Biochemist: Let's start from a tryptophan on a helix of the target, RNA polymerase sigma factor SigI from Bacillota, with arginines close by. Sigma factors direct RNA polymerase to promoters. The binder is a 67-residue minibinder with three helices. Here are the two sequences.
Target: MAAREEVSSLVERARQGDAAARHELLASHQEYILKVVSWRCGRPVDCHSDEYSIGLMAFNEAIESYDPARGAAFLSYARRVIAARLADHYRRDRARGREVPLEVTGPEGETETHPGVISAAEEASARERERRERLEEITAFCAELAAYGLTLEDVAAACPRHRDARARLLKAGAALAASPALLAHLKRTRQVPLKELAELTGLSYKLLERGRRYLLAVALIRANPDYAHLAGYVEPYERGWQG
Starting binder: MRERRDRVEEEGGDIVAEYIEAGREEPVDEVRRRLRDVVRRYLSEDDSEEDKLELQLLLMILFFSLS
That tryptophan is W39. What surrounds it?

Structural biologist: In the starting model, the binder's E9, V16, L62 and S65 all pack against W39. Target arginines R79, R80 and R131 face binder acids, while target I138, L152, A156 and Y233 offer greasier surface to the binder's helix 3. Everything here about structure or binding is a structure prediction model's reasonable guess, and none of it has been measured.

Biochemist: The starting design is our first reference. Take L53→R, in helix 3. Does the swap weaken or strengthen binding to the target?

Structural biologist: Weakens, by prediction. L53 only grazes the target's L135, I138 and T139. The mutant has no reliably modelled placement, so R53's contacts can't be read. A plausible reason is that a charged side chain is a poor replacement for leucine beside L135 and I138. The reference stays as it is.

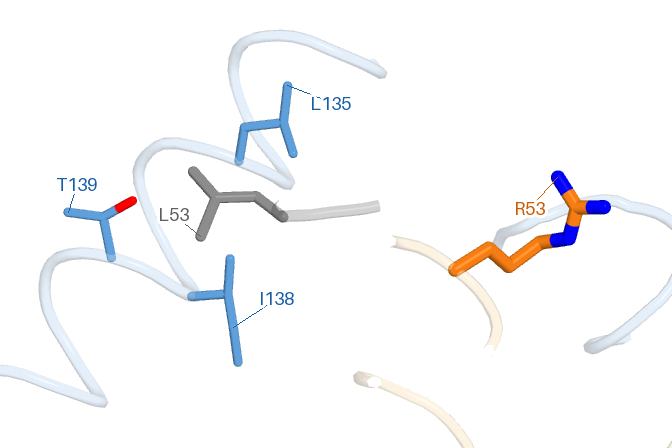
Close-up of L53→R, the mutant laid onto the reference's pose, with the old side chain in gray, the new one in orange and the target's L135, I138 and T139 in blue. Throughout, dashed lines are the polar contacts of just the one model drawn; the text counts only contacts that most of the models share.

Biochemist: Next, V16→I/E25→R/Q56→L/S65→M. Categorise it: affinity-enhancing, affinity-reducing or affinity-neutral?

Structural biologist: Affinity-reducing, as predicted. In the reference, V16 in helix 1 packs on W39, and S65 near the end of helix 3 hydrogen-bonds to W39 and, through its backbone, to K35. E25, in a loop, and Q56, in helix 3, make only marginal contacts, with M1 and L152. The mutant's pose is too uncertain to show what replaces them. Methionine can't make serine's side-chain hydrogen bond, which may contribute, but four swaps came together and none can be singled out. All four are dropped.

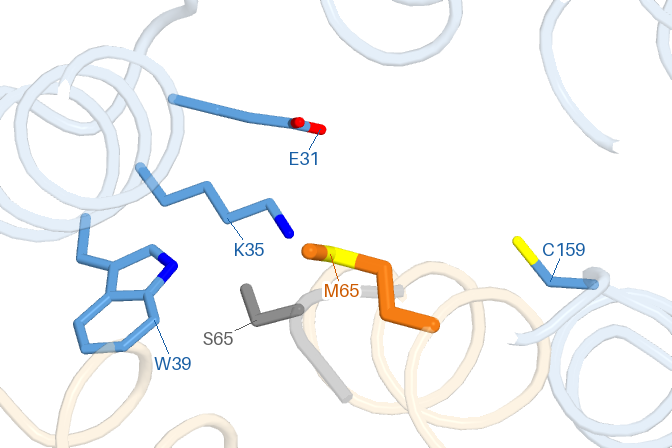
Close-up of S65→M, the mutant laid onto the reference's pose, with the target's E31, K35, W39 and C159.

Biochemist: Is this binder improved by R5→Q, in helix 1?

Structural biologist: It appears not; predicted binding worsens. R5 sits at the fringe, just reaching the target's W39 and G42. Glutamine stays polar but gives up the positive charge. With so little contact to lose and no dependable pose for the mutant, the model doesn't really explain the drop. R5 is retained.

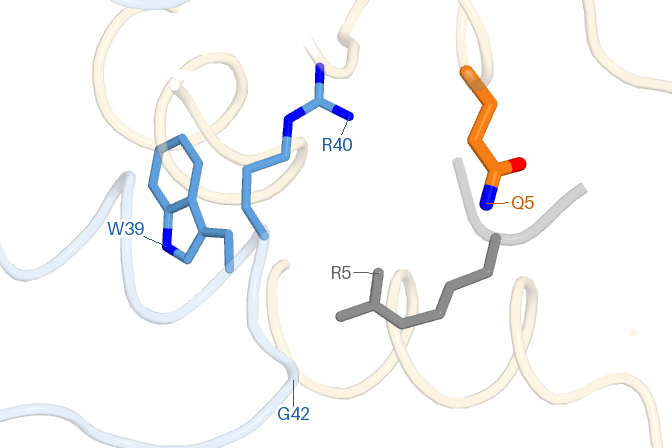
Close-up of R5→Q, the mutant laid onto the reference's pose, with the target's W39, R40 and G42.

Biochemist: Would you be able to tell me whether E10→T/R36→P/L59→V/F63→H damages the interface between this binder and the target?

Structural biologist: Yes, binding likely suffers, according to the prediction. R36, in helix 2, forms a salt bridge with the target's E153. F63, in helix 3, packs on E153 and A156, and E10's backbone in helix 1 hydrogen-bonds to R79. L59, also in helix 3, has no steady target contact. No trustworthy pose emerges for the mutant. Proline disrupts helices and can't pair with E153, so R36→P is a natural suspect, though the swaps were never separated. The reference is unchanged.

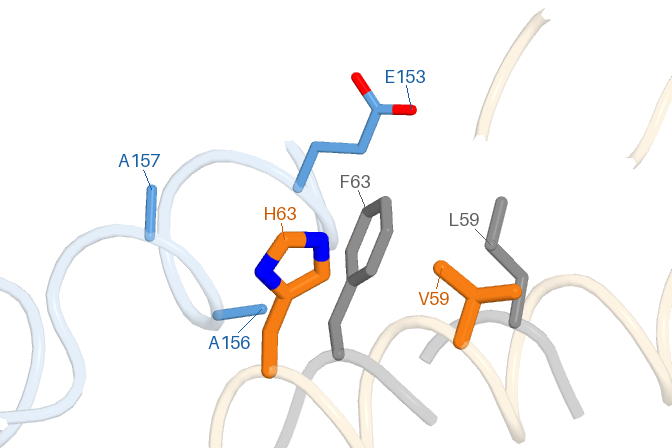
Close-up of F63→H and L59→V, the mutant laid onto the reference's pose, with the target's E153, A156 and A157.

Biochemist: Now E9→V/G13→A/A17→D in helix 1, with L57→Y in helix 3. Is binding to the target worse or better?

Structural biologist: Better, in the prediction. E9 gives up its salt bridges with R40 and R79, but V9 still packs on W39. A13 packs on W39 and R79, which G13 merely brushed. A17 used to pack on L75 and S76; D17 instead forms a salt bridge with R79, hydrogen-bonds to Y32 and packs on Y32 and L75. Y57 keeps L57's contacts with R134 and I138 and adds L230. An acid facing R79 makes chemical sense, but the gain belongs to the set. All four swaps carry forward in the new reference.

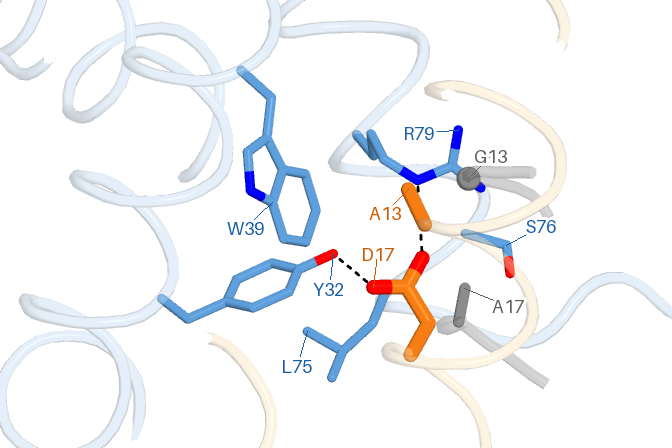
Close-up of A17→D and G13→A, with the target's Y32, W39, L75, S76 and R79.

Biochemist: On that new reference, does S65→F weaken or strengthen binding to the target?

Structural biologist: Strengthens, and by a large predicted margin. S65 hydrogen-bonds to W39 and packs on it. F65 loses that hydrogen bond, keeps the backbone one to K35, and packs on K35, W39 and Y233. The whole pose shifts too, with V9 coming away from W39. The likely reason is that a large aromatic ring covers more of this aromatic patch than serine can. It's a single swap, so the gain is its own. F65 joins the reference.

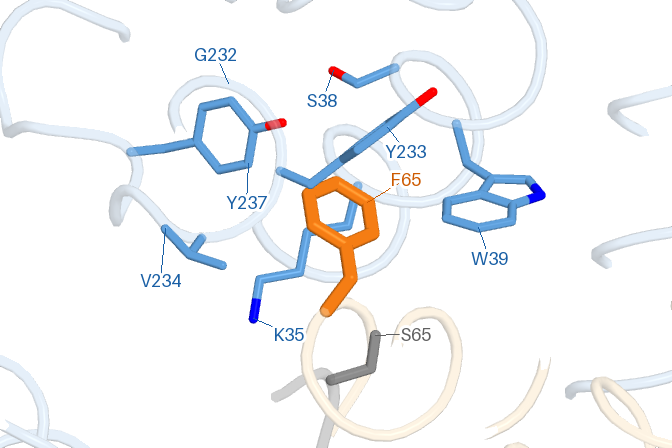
Close-up of S65→F, with the target's K35, S38, W39, G232, Y233, V234 and Y237.

Biochemist: Categorise A13→G/F65→S: affinity-enhancing, affinity-reducing or affinity-neutral?

Structural biologist: Affinity-reducing, and strongly so in the prediction. S65 recovers its hydrogen bond to W39 but loses the packing on K35 and Y233. G13 only skims W39 and R79, where A13 packed on R79. The pose moves, and D17 loses its hydrogen bond to S76 and its packing on L75. Losing the phenylalanine's bulk probably matters, since adding it alone helped so much; the glycine's share is unknown. Both positions stay as they were in the reference.

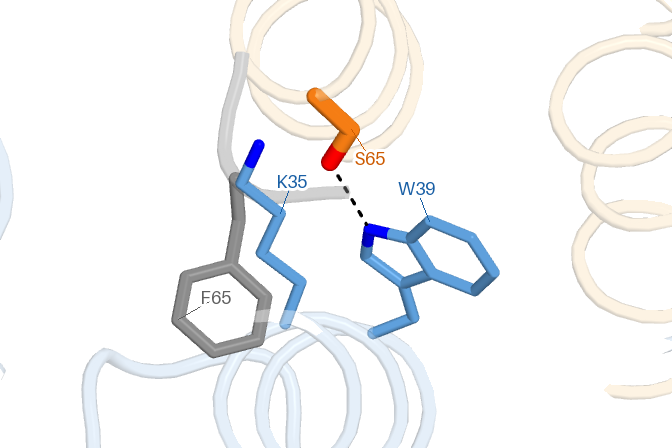
Close-up of F65→S, the reference laid onto the mutant's pose, with the target's K35 and W39.

Biochemist: Is this binder improved by E10→W/D17→H/F64→M/S67→L?

Structural biologist: It appears not; predicted binding becomes far worse. In the reference, E10 forms salt bridges with R79 and R80, and D17 pairs with R79 while hydrogen-bonding to Y32 and S76. F64, in helix 3, packs on V155, Y214 and V234, and S67's backbone at the tail hydrogen-bonds to R166. The model can't place the mutant with confidence. Two acids facing arginines are gone, a likely cost, but the blame can't be divided. None of the four is adopted.

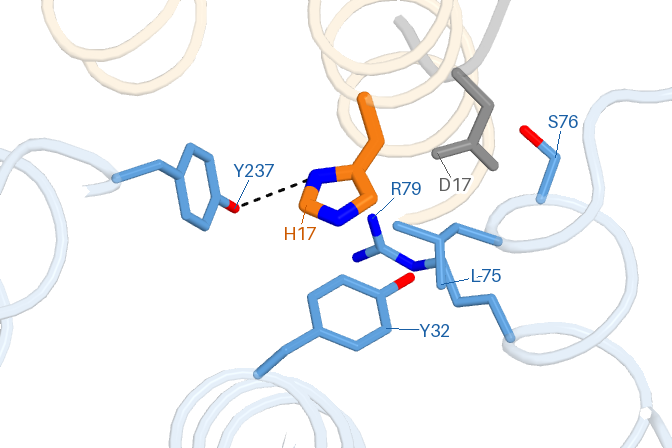
Close-up of D17→H, with the target's Y32, L75, S76, R79 and Y237.

Biochemist: Would you be able to tell me whether I20→L/I61→L, in helices 1 and 3, damages the interface?

Structural biologist: No, it likely benefits binding; the prediction is plainly better. L20 keeps I20's packing on Y32 but leaves L75. L61 keeps I138 and L230, trading L152 for Y233, while the neighbouring F64 picks up L152. S67 loses its backbone hydrogen bond to R166. Those changes nearly balance, so contacts alone don't account for the gain. Leucine generally suits helices better than isoleucine, which may help. Both leucines enter the reference, with the credit shared.

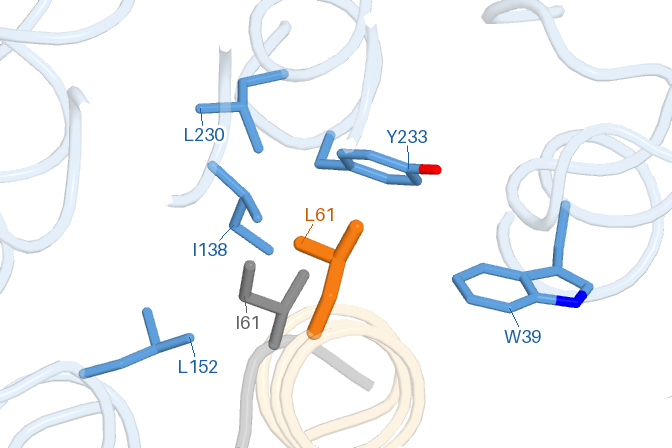
Close-up of I61→L, with the target's W39, I138, L152, L230 and Y233.

Biochemist: Try L53→R again, this time on the current reference. Is binding worse or better?

Structural biologist: Neither; it's predicted to be about unchanged. In this pose neither L53 nor R53 has a steady target contact, so there's little at that position to lose. Small changes elsewhere include E54 leaving L135 and S67 regaining its backbone hydrogen bond to R166. The first time, L53 was at least grazing the target, which may be why the result differs. The reference keeps leucine.

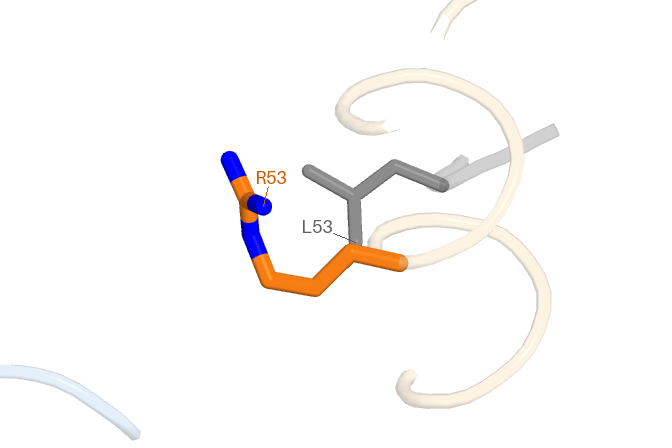
Close-up of L53→R, with no target residue near enough to be drawn.

Biochemist: Does L59→I/S67→T weaken or strengthen binding to the target?

Structural biologist: Weakens, by prediction. Position 59 has no steady target contact with either side chain, and position 67 stays marginal, exchanging R166 for A156 while still skimming K35 and C159. Elsewhere, L61 comes off L230 and F64 off Y214. Isoleucine's branching is less favourable in a helix, so an indirect effect through helix 3 is possible, but the pair isn't separated. Neither swap is kept.

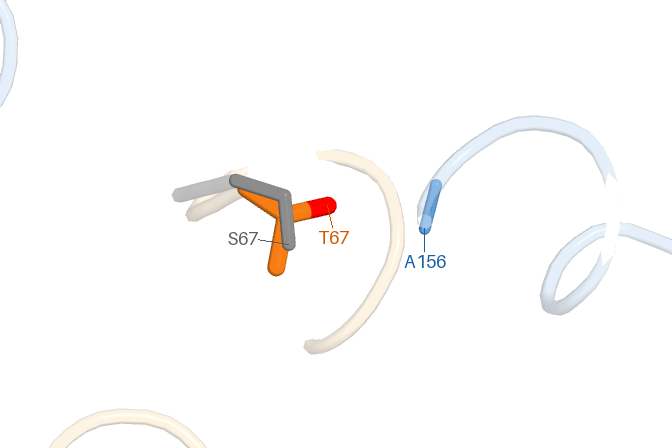
Close-up of S67→T, with the target's A156.

Biochemist: Categorise A13→G/D17→E/A22→H/E54→R: affinity-enhancing, affinity-reducing or affinity-neutral?

Structural biologist: Affinity-reducing, with a large predicted loss. E54, in helix 3, forms a salt bridge with R131 in the reference; arginine there would set positive against positive, a likely problem. D17→E keeps the charge on a longer side chain, A13 gives up its packing on R79, and A22 in helix 1 was only touching R4 lightly. The mutant's own contacts can't be read with confidence, and the four effects remain tangled. The reference holds.

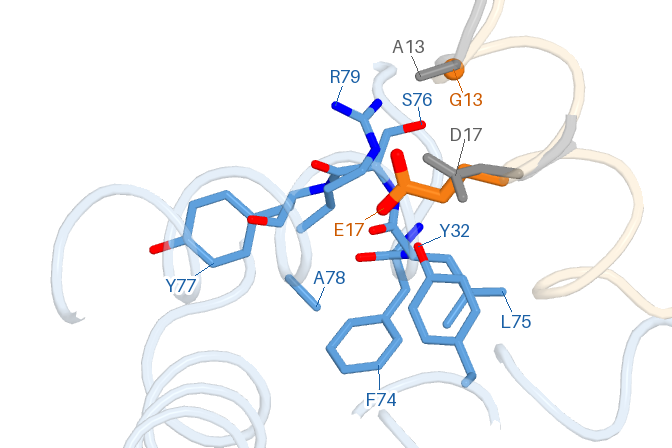
Close-up of D17→E and A13→G, the mutant laid onto the reference's pose, with the target's Y32, F74, L75, S76, Y77, A78 and R79.

Biochemist: Is this binder improved by R2→Y/R5→L/E10→K/A22→V, all in helix 1?

Structural biologist: It appears not; binding is predicted to be much worse. R2 lies near R127, and R5 near R131 and R134, so removing those like charges might have looked helpful. But E10→K also puts a positive charge where an acid paired with R79 and R80, probably a serious cost. The pose is unreliable, and the set can't be untangled. Nothing is carried forward.

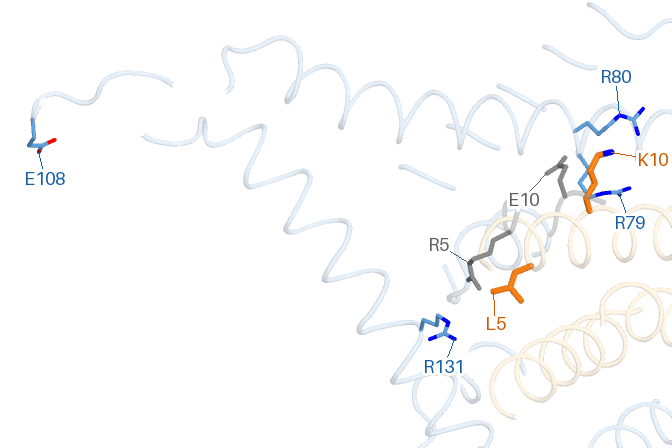
Close-up of E10→K and R5→L, with the target's R79, R80, E108 and R131.

Biochemist: Would you be able to tell me whether D6→Q/E21→Y/A22→K/L61→H damages the interface?

Structural biologist: Yes, binding likely suffers, and heavily, in the prediction. H61 does gain hydrogen bonds, to Y233 and to the backbone of S38 and W39, but it loses L61's packing on I138 and L230. Y21 packs on S76, whereas E21 packed on V7, A73 and F74 and hydrogen-bonded to the backbone of F74 and L75. D6 and Q6 both lack steady contact, and K22 loses A22's light touch on R4. The pose shifts, breaking E10's salt bridge with R79. Polar histidine is probably a poor fit for a greasy pocket, though it shares the blame. The reference stands.

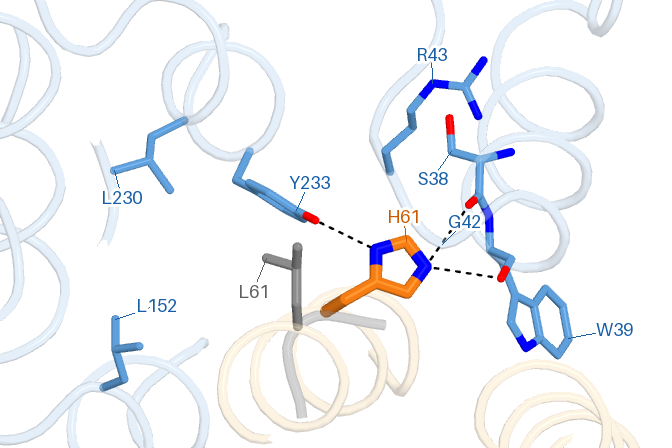
Close-up of L61→H, with the target's S38, W39, G42, R43, L152, L230 and Y233.

Biochemist: And V9→N/E25→W/D51→E/L62→I: is binding worse or better?

Structural biologist: Worse, by a wide predicted margin. E25 forms a salt bridge with R4 in the reference, D51 does so with R131, and L62 packs on W39; V9 has no steady contact. Tryptophan can't replace E25's charge, a plausible part of the loss. D51→E preserves charge and L62→I preserves greasiness, so their roles are less obvious. Without a confident pose, the contacts settle nothing further. All four swaps are rejected.

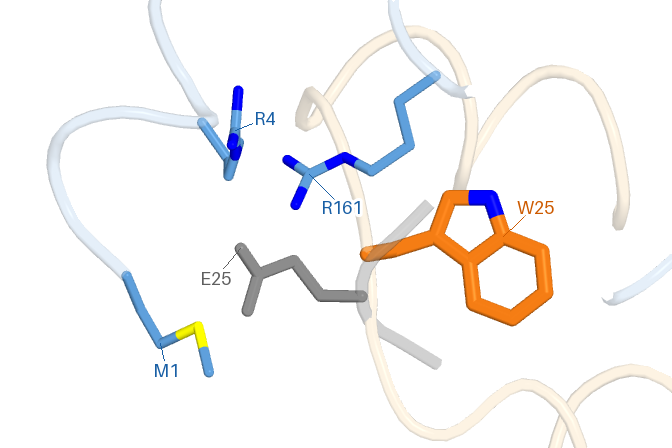
Close-up of E25→W, the mutant laid onto the reference's pose, with the target's M1, R4 and R161.

Biochemist: Which design stands as the overall best?

Structural biologist: The one completed by I20→L/I61→L. Relative to the start it carries E9→V, G13→A, A17→D, I20→L, L57→Y, I61→L and S65→F, and it's predicted to bind far better.
Best design: MRERRDRVVEEGADIVDEYLEAGREEPVDEVRRRLRDVVRRYLSEDDSEEDKLELQYLLMLLFFFLS

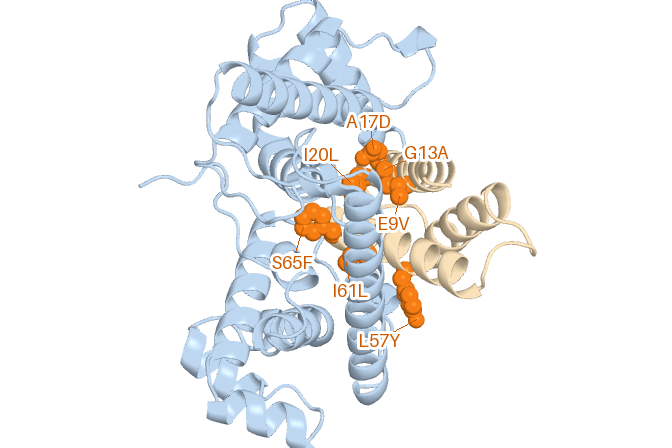
The whole final complex, with the target in pale blue, the binder in pale orange and the side chains that differ from the start as orange spheres.

Biochemist: So what does this target want from a binder?

Structural biologist: The predictions favor a large aromatic at position 65, against K35, W39 and Y233. That's the clearest lesson, because S65→F was tested alone. Methionine there fared poorly, but only in a mixed set on the starting design.

They also favor acids facing the target's arginines: E10 and D17 towards R79 and R80, D51 and E54 towards R131, and E25 towards R4. Every set that replaced one of these in the later references did worse, even where aspartate and glutamate were exchanged, though none of those swaps was isolated. On helix 2, R32 offers the opposite charge to E153.

Helix 3 wants greasy side chains: L61 against I138, L230 and Y233, L62 against W39, and F64 against L152, V155, Y214 and V234. Leucine also looks safest at 59, though both alternatives came in mixed sets. Position 53 seems tolerant in the final design, but not in the starting one. R5 is worth keeping, since R5→Q alone lowered predicted binding, for reasons the contacts don't show.

What to avoid, then, is positive charge facing R79, R80 or R131, polar side chains in the greasy pocket, and, more tentatively, proline within helix 2.